The target is an NADPH-dependent FMN reductase-like domain-containing protein from Paracoccaceae. Its site is mostly loops and helices, with hydrophobic residues alongside charged ones.

Target sequence: MSPTGGVSPRFRLCRKSIMTTIAIISAGTRTPSQSSALAGCFADRLQGSASSPQPHLIELRTLATSILLATLTGESDTGLRNALQCLQQADAMIMVTPLHNGSYSGLFKMFVDPIEPDAIRSKPVLLAASGGTTRASLALDGPVRSLFGCLRALVAPTVVLATPADWAGPGTPGPELGDRIARASDEIAALIGGLTP

Starting minibinder, 90 residues: SLSQLSALMEMPSGERASETMTRPEAEPGNEPEVRREERLFDLRRQRRFRRVIRRAGREEGDDEETRAATRRQLRDLDRQIADTLREIAQ

Backbone model:
Amino acid sequence: MSPTGGVSPRFRLCRKSIMTTIAIISAGTRTPSQSSALAGCFADRLQGSASSPQPHLIELRTLATSILLATLTGESDTGLRNALQCLQQADAMIMVTPLHNGSYSGLFKMFVDPIEPDAIRSKPVLLAASGGTTRASLALDGPVRSLFGCLRALVAPTVVLATPADWAGPGTPGPELGDRIARASDEIAALIGGLTP
Amino acid sequence: SLSQLSALMEMPSGERASETMTRPEAEPGNEPEVRREERLFDLRRQRRFRRVIRRAGREEGDDEETRAATRRQLRDLDRQIADTLREIAQ
């Protein structure tokens, strides 16, 4: 068995040189879900370029029971551990939450609760939300941003709010939303690539 | 899932909690040198990101609300950088 102490720099370098990934979290619970549709739009944009980071979409709805049990017991089952590990190992994150009462959803917050303080430190994050009115942008610049500030993540400048009026059809963004999704997606991907010359 | 919750509520919490709370405290790779390298990596990312925020603010530079948001972001990032520097010094 190889010694594991003191070899972290080599292990980290190899991982970073080979592949880059973005974990995309959707906290939507409805069927259909506008949060999940928005998350899918980010994934589609990133998959459309061979040089872009590989997106990994995680639907919190499929983990809802695991998230609740982890809150009650302090232990994460295999599915939730895998999701948290995917998030921790990704080079950047896209976090999409429905807005409830001017803030992130309860399911979103409970998923974030078990994240260790250094697990996403200095990791770029794109914040996005679905629902509400124009006042919902206050949630993205307030409580949602503060949550990731506490975890010392690097919140990307462009945030994306998708209200019901922004959609041209189910899962199809209208032109203004589509443009903002594209800009935010390109921005987060460039933040990963820009970390090395 | 309701049956999973019921089973957990019926377990003796002391015995189960003791078994699940046992975690190795001494792990290889938690040496001070590895931790310092991680903080130096964090610092490089934080400084790179600071340049990005400043550039973005210049592109949006007409609106006072936008300028204020950029200043808040820079203040928060400067606090994170200061924290990282203090941890490196320890």
């Amino acid at each position: 068995m190889s010694p594991t102490g003191g070899v972290s720099p080599r292990f980290r370098l190899c991982r970073k040189s080979i592949m880059t990934t973005i974990a995309i979290i959707s906290a939507g619970t409805r069927t259909p879900s506008q949060s999940s549709a928005l998350a899918g739009c980010f994934a589609d944009r990133l998959q459309g370029s061979a040089s872009s980071p590989q997106p990994h979409l995680i639907e919190l709805r499929t983990l809802a029971t695991s998230i609740l049990l982890a809150t009650l017991t302090g232990e994460s089952d295999t599915g939730l551990r895998n999701a948290l590990q995917c998030l921790q190992q990704a080079d950047a994150m896209i976090m999409v939450t429905p807005l409830h009462n001017g803030s992130y959803s309860g399911l979103f917050k409970m998923f974030v609760d078990p994240i260790e303080p250094d697990a996403i430190r200095s990791k770029p994050v794109l914040l996005a939300a679905s629902g509400g009115t124009t006042r919902a942008s206050l949630a993205l610049d307030g409580p949602v941003r503060s949550l990731f500030g506490c975890l010392r993540a690097l919140v990307a400048p462009t945030v994306v709010l998708a209200t019901p009026a922004d959609w041209a059809g189910p899962g199809t963004p209208g032109p203004e939303l589509g443009d903002r999704i594209a800009r935010a997606s390109d921005e987060i991907a460039a933040l990963i690539g820009g970390l090395t010359p | 899932s309701l049956s999973q919750l019921s089973a957990l509520m019926e377990m003796p919490s002391g015995e189960r909690a003791s078994e699940t709370m046992t975690r190795p405290e001494a792990e290889p790779g938690n040496e001070p040198e590895v931790r310092r390298e991680e903080r130096l990596f964090d610092l490089r990312r934080q400084r790179r990101f600071r340049r990005v925020i400043r550039r973005a603010g210049r592109e949006e530079g007409d609106d006072e609300e936008t300028r204020a948001a950029t200043r808040r972001q820079l203040r928060d990032l400067d606090r994170q950088i200061a924290d990282t520097l203090r941890e490196i010094a320890q």

All structures and outcomes here are computed, so take them as plausible predictions that no measurement has checked.

## Variant 1: E38I and D83I

Binder residues E38 in helix 2 and D83 in helix 3 make no lasting target contact. With isoleucine at both, is predicted binding tightened or loosened?

Result: Greatly loosened, by the look of it. No reliable pose emerges, and the contacts do not explain why.

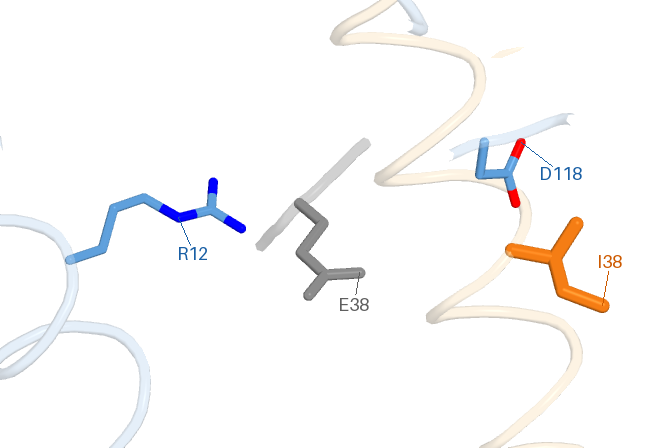
E38I overlaid on the earlier pose, with the old side chain gray, the new one orange, and target R12 and D118 blue. In every panel, a dashed line is a polar contact in that particular model; only those that persist from model to model count as bonds in the text.

## Variant 2: Q73E and Q80S

In binder helix 3, Q73 grazes target R145, V155 and P157, while Q80 rests against target R152. May I ask whether these edits are bad news for modelled binding?

Result: Yes, bad news, and the pose becomes uncertain. Serine may be too short to reach R152, though either edit could be responsible.

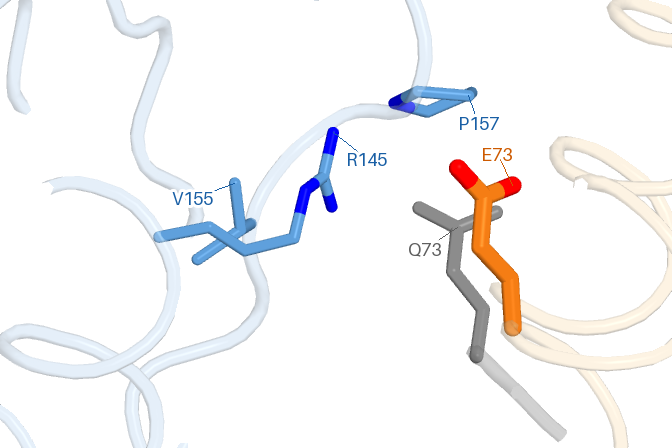
Q73E with target R145, V155 and P157.

## Variant 3: R48Y and F49L

In binder helix 2, R48 touches target G194, and F49 nestles against target L154, V155, A156 and L191. Would you expect these edits to loosen the binder's hold?

Result: Yes, the predicted hold loosens sharply, leaving no dependable pose. Leucine may cover that hydrophobic patch less fully than a ring, but R48Y could also contribute.

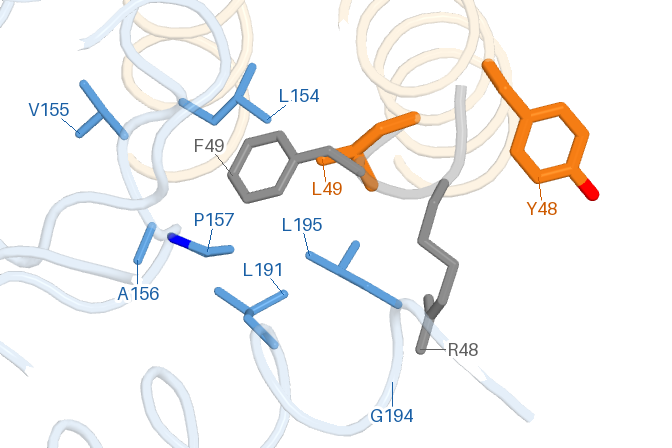
F49L and R48Y overlaid on the earlier pose, with target L154, V155, A156, L191 and G194.

## Variant 4: R45E and F49I

R45, in binder helix 2, touches target S122 and L195 and hydrogen-bonds to the S122 backbone; binder F49 covers the hydrophobic patch. Do these edits make the association less stable?

Result: Yes, it is predicted to be much less stable. No convincing pose remains, perhaps because both the ring and a hydrogen-bond donor are gone.

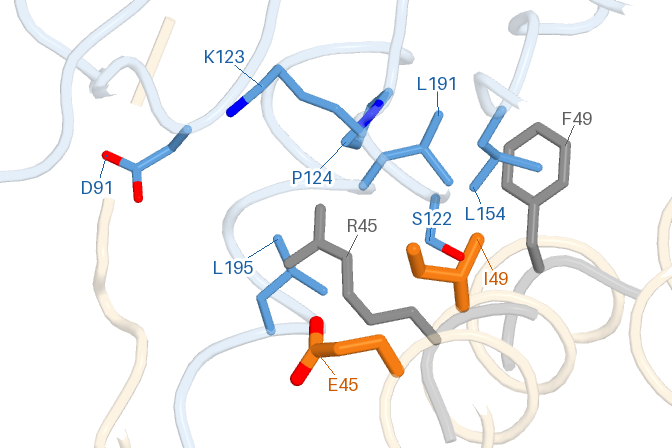
R45E and F49I with target S122, L154, L191 and L195.

## Variant 5: V34A and R45V

We are still editing the starting binder, where V34 in helix 2 has no regular target partner and R45 meets target S122 and L195. Does this pair destabilize the association?

Result: No, the modelled association becomes more stable, making this the best design so far. In a different pose, V45 lies against target P124, L154 and L195, while A34 stays off the interface. Valine plausibly suits these nonpolar neighbours, although neither edit is tested alone.

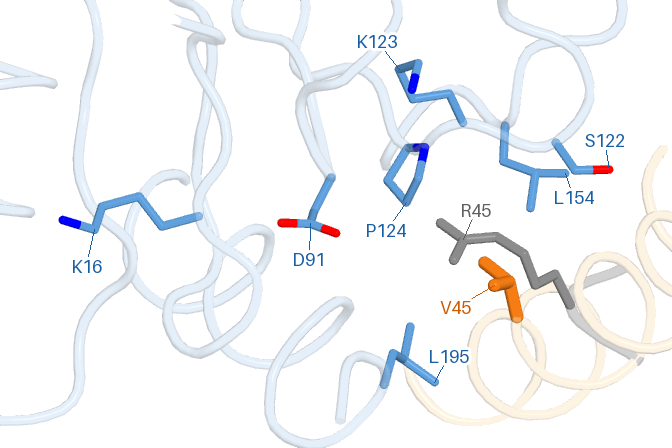
R45V with target S122, P124, L154 and L195.

## Variant 6: S18G and T70I

Neither S18, in a binder loop, nor T70, in helix 3, consistently touches the target. With these edits, is computed binding tightened or loosened?

Result: Loosened considerably, it appears. The pose changes, yet neither new residue engages the target, so their contacts offer no explanation.

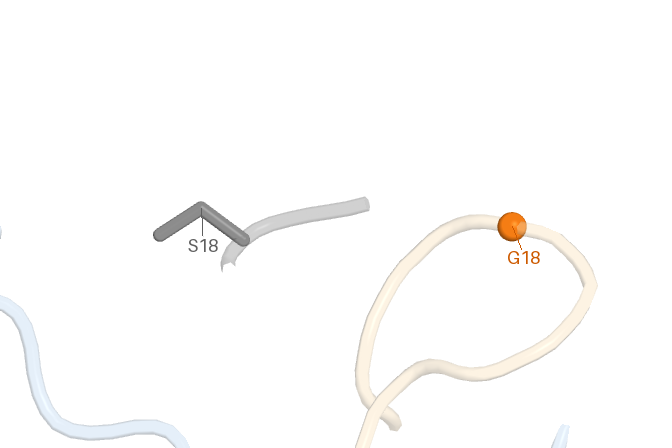
S18G with the old binder overlaid on the new pose and no target residue nearby.

## Variant 7: T22R and F49I

Binder loop residue T22 has no stable target contact, whereas F49 meets target L154, V155, A156 and L191. If you don't mind my asking, are these edits bad news for binding?

Result: Yes, the prediction is very bad news, with no trustworthy pose. Branched isoleucine may be a poor substitute for the flat ring, though T22R clouds the comparison.

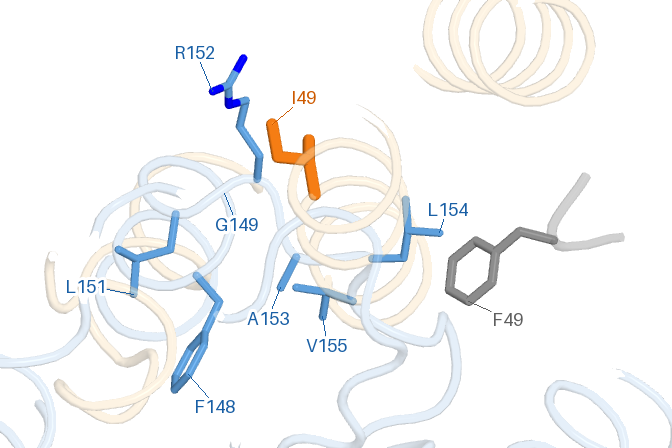
F49I overlaid on the earlier pose, with target R152, A153, L154 and V155.

## Variant 8: A56L

A56, in binder helix 2, sits against target P157. Would you expect leucine to loosen the hold?

Result: Yes, the modelled hold loosens. L56 only brushes target E187, and the pose shifts. Among other changes, binder Q73 gains a hydrogen bond to the target V155 backbone, but binder V45, R48 and V52 lose contacts with target L154, A190 and P157, respectively. In this setting, the extra bulk seems to cost more than it earns.

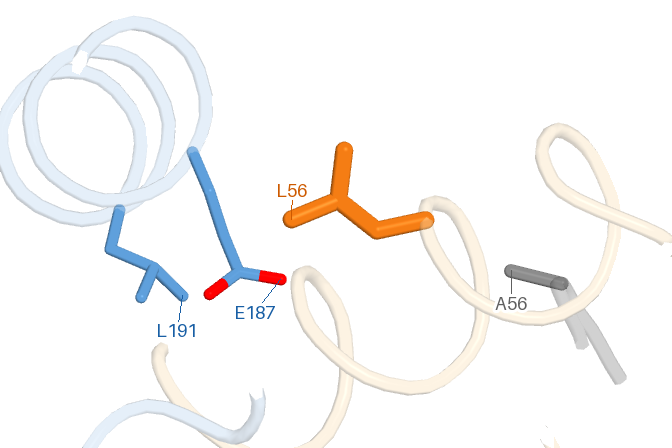
A56L with target E187 and L191, the old binder overlaid on the new pose.

## Variant 9: P12A and E59Y

Binder loop residue P12 lacks a steady target partner, and E59 in helix 2 skims target R183. Can you tell me whether this variant becomes less sticky?

Result: Yes, less sticky, as computed. The pose shifts, Y59 leans on R183, and binder D62 forms a salt bridge with it. However, binder F41, V45 and R48 lose packing against target L195, L154 and L191, which may outweigh those gains.

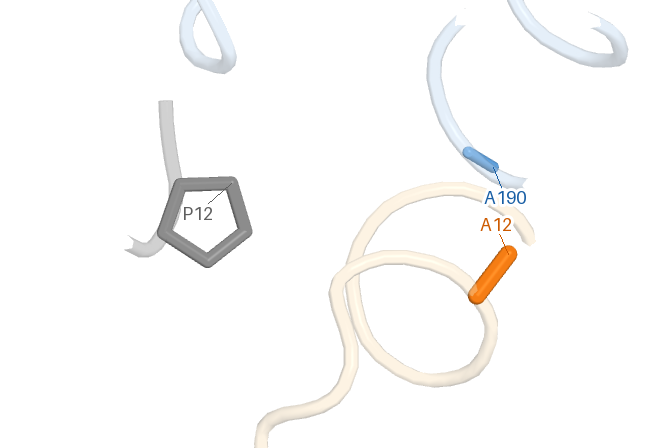
P12A with target A190, the old binder overlaid on the new pose.

## Variant 10: R44L and F49Y

In binder helix 2, R44 just reaches target L195, and F49 occupies the hydrophobic patch. Do these edits make the association less stable?

Result: Yes, far less stable in the prediction, with no clear pose. Tyrosine keeps the ring but adds a hydroxyl that may be costly to bury; the share due to R44L is unknown.

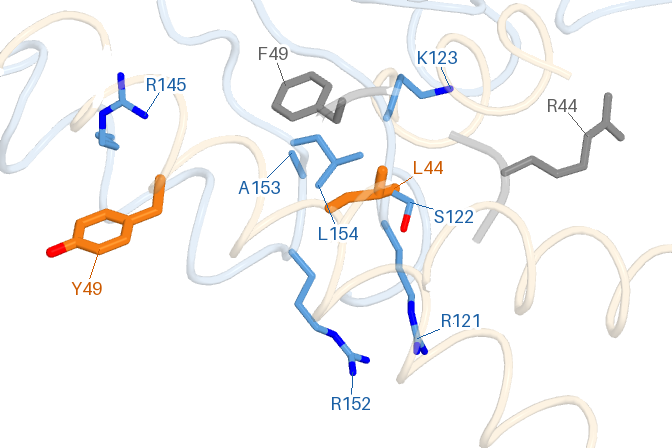
F49Y and R44L overlaid on the earlier pose, with target S122, R152, A153 and L154.

## Variant 11: M9I and E19V

Binder M9 in helix 1 and E19 in a loop make no persistent target contact. With these edits, is predicted binding tightened or loosened?

Result: Markedly loosened, by the look of it. The binder cannot be placed reliably, for reasons the contacts do not reveal.

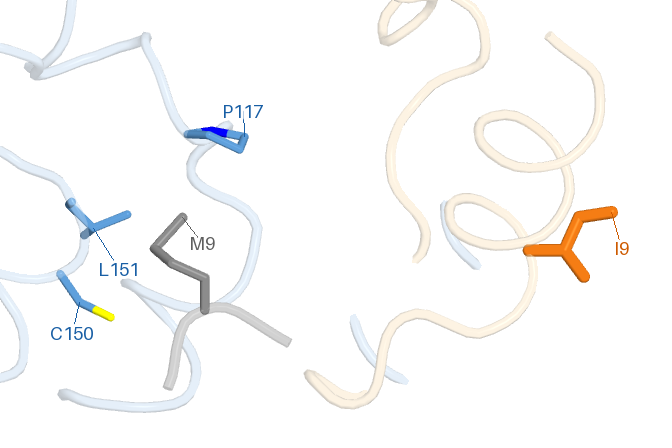
M9I overlaid on the earlier pose, with target P117, C150 and L151.

## Variant 12: T20P and Q73S

Binder loop residue T20 has no firm target contact, while Q73 in helix 3 now rests on target P157. May I ask whether this pair is bad news for binding?

Result: No, the prediction is good news, and both edits join the best design so far. In a new pose, S73 still touches P157 and hydrogen-bonds to target R145 and the V155 backbone; P20 remains unengaged. A short polar side chain may let the helix approach closely, though proline could also help by stiffening its loop.

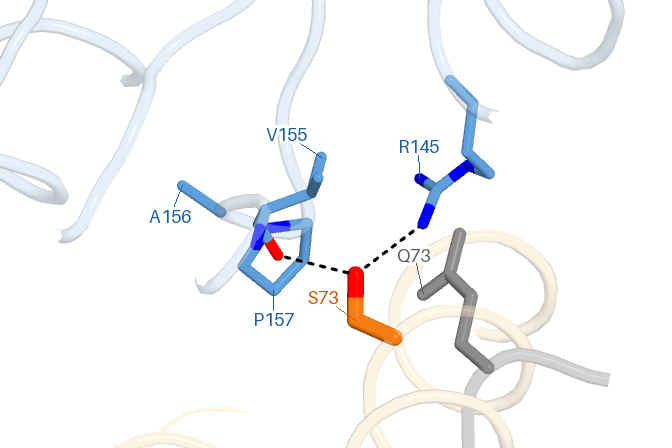
Q73S with target R145, V155, A156 and P157.

## Variant 13: L2V

L2, in binder helix 1, lies away from the target. Would you expect valine to loosen the hold?

Result: No, the predicted hold is about unchanged, and the edit is dropped. The pose shifts and binder Q46 gains a hydrogen bond to target S122, but V2 remains distant, which probably explains the indifference.

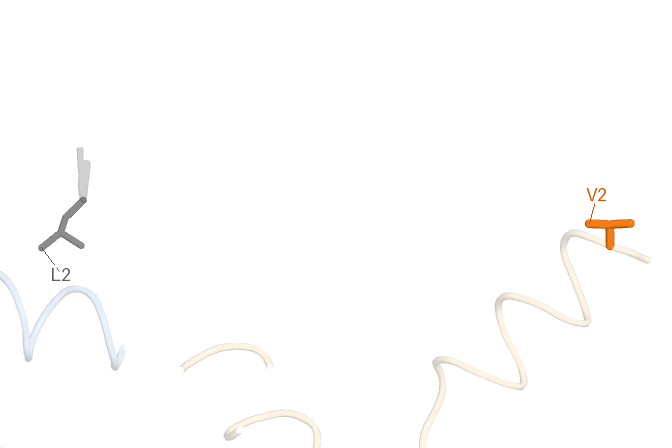
L2V with the old binder overlaid on the new pose and no target residue nearby.

## Variant 14: A56L

In the best design so far, A56 in helix 2 no longer keeps a target contact. Tell me, if you can: with leucine here, does the binder become less sticky?

Result: No, it is predicted to be stickier, and the edit is kept. L56 presses against target E187, presumably along its nonpolar stem. As the pose adjusts, binder Q46 hydrogen-bonds to target S122 and binder R72 meets target R145. The same edit hurt earlier; the pose adopted with T20P and Q73S apparently leaves room for it.

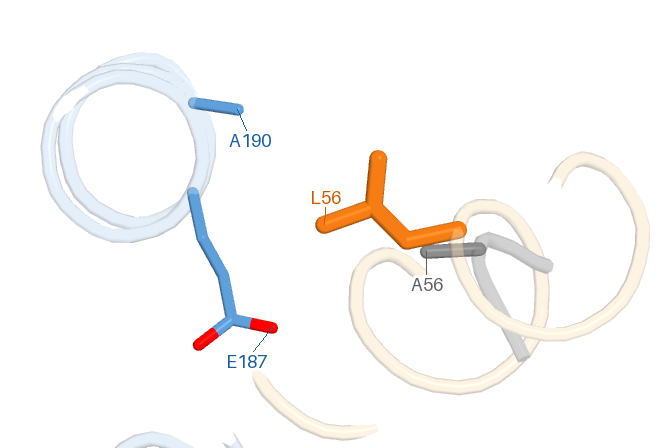
A56L with target E187 and A190.

## Variant 15: E15D and S18G

Binder loop residues E15 and S18 have no lasting target partners. Do these edits make the association less stable?

Result: No, computed stability is about the same, and neither is retained. The pose shifts, but both positions stay outside the interface, probably leaving little to gain or lose.

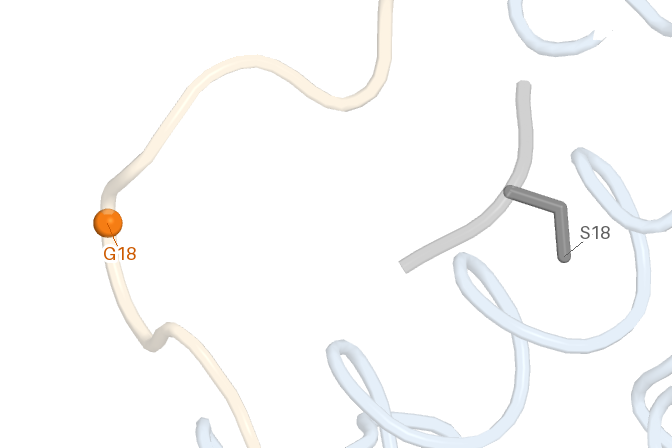
S18G with the old binder overlaid on the new pose and no target residue in range.

## Variant 16: T66Y

T66, in binder helix 3, lightly touches target R183. With tyrosine, is modelled binding tightened or loosened?

Result: Seemingly neither, so threonine stays. In a shifted pose, Y66 hydrogen-bonds to target E187, binder D63 pairs with R183, and binder T70 meets target P157. The new polar contacts may only repay the cost of displacing water.

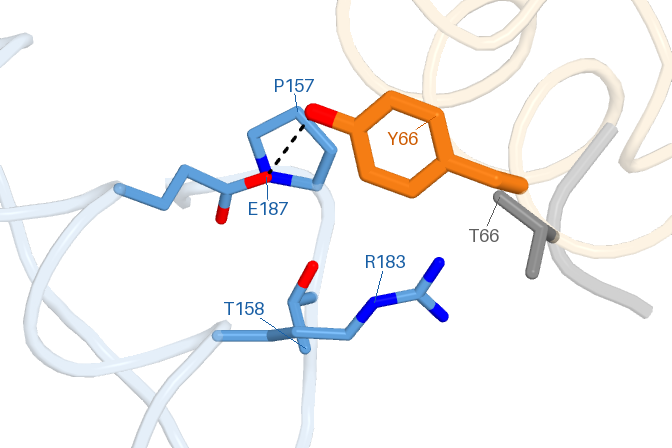
T66Y with target P157, T158, R183 and E187.

## Variant 17: S18G

Binder loop residue S18 still makes no sustained target contact. May I ask whether glycine alone is bad news for predicted binding?

Result: No, neither good nor bad, and it is not kept. G18 finds no partner, and binder Q46 loses its hydrogen bond to target S122 as the pose shifts. This points toward T70I as the trouble in variant 6, although the background differs.

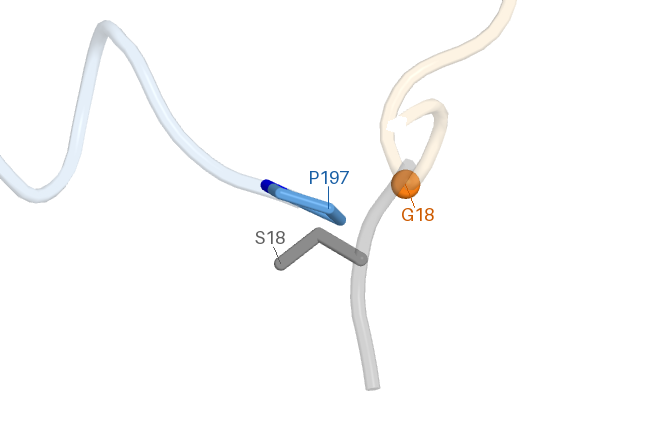
S18G with target P197.

## What does this target want?

The overall best is variant 14, which carries T20P, V34A, R45V, A56L and Q73S. It is predicted to bind far better than the start, with a confidently modelled interface.

Final sequence: SLSQLSALMEMPSGERASEPMTRPEAEPGNEPEARREERLFDLRVQRRFRRVIRRLGREEGDDEETRAATRRSLRDLDRQIADTLREIAQ

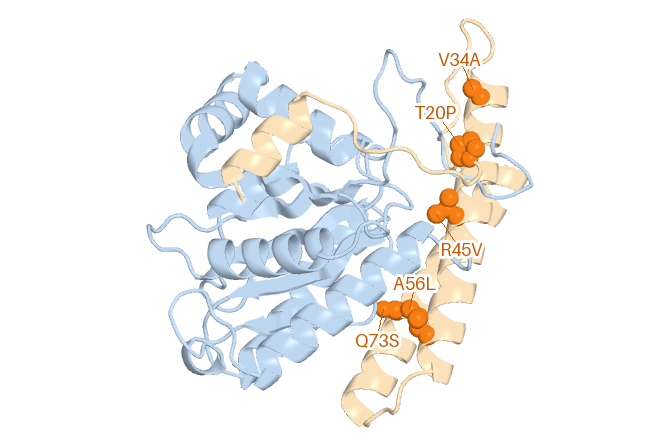
The final complex, with the target pale blue, the binder pale orange, and side chains that differ from the start as orange spheres.

The predictions favor a hydrophobic face on binder helix 2. F49 sits against target P124, L154, V155 and L191, supported by V52 on target L191 and L195 and I53 on target P157. They also favor small, nonpolar valine at binder position 45 and a short hydrogen-bonding serine at 73 facing the target V155 backbone, though each arrives with a second edit. Leucine at 56 helps only once T20P and Q73S are present.

Around this centre, the favored design matches charges. Binder D42, D76 and E87 form salt bridges with target R121, R145 and R152, while binder E60 pairs with target R183 and binder R72 with target D141. Binder Q46 and Q80 add hydrogen bonds to target S122 and the A153 backbone.

The predictions argue against replacing binder F49: leucine, isoleucine and tyrosine all fare much worse, albeit always alongside another edit. They also discourage trading central packing for peripheral contacts, or assuming that a residue is safe to change because it does not touch the target.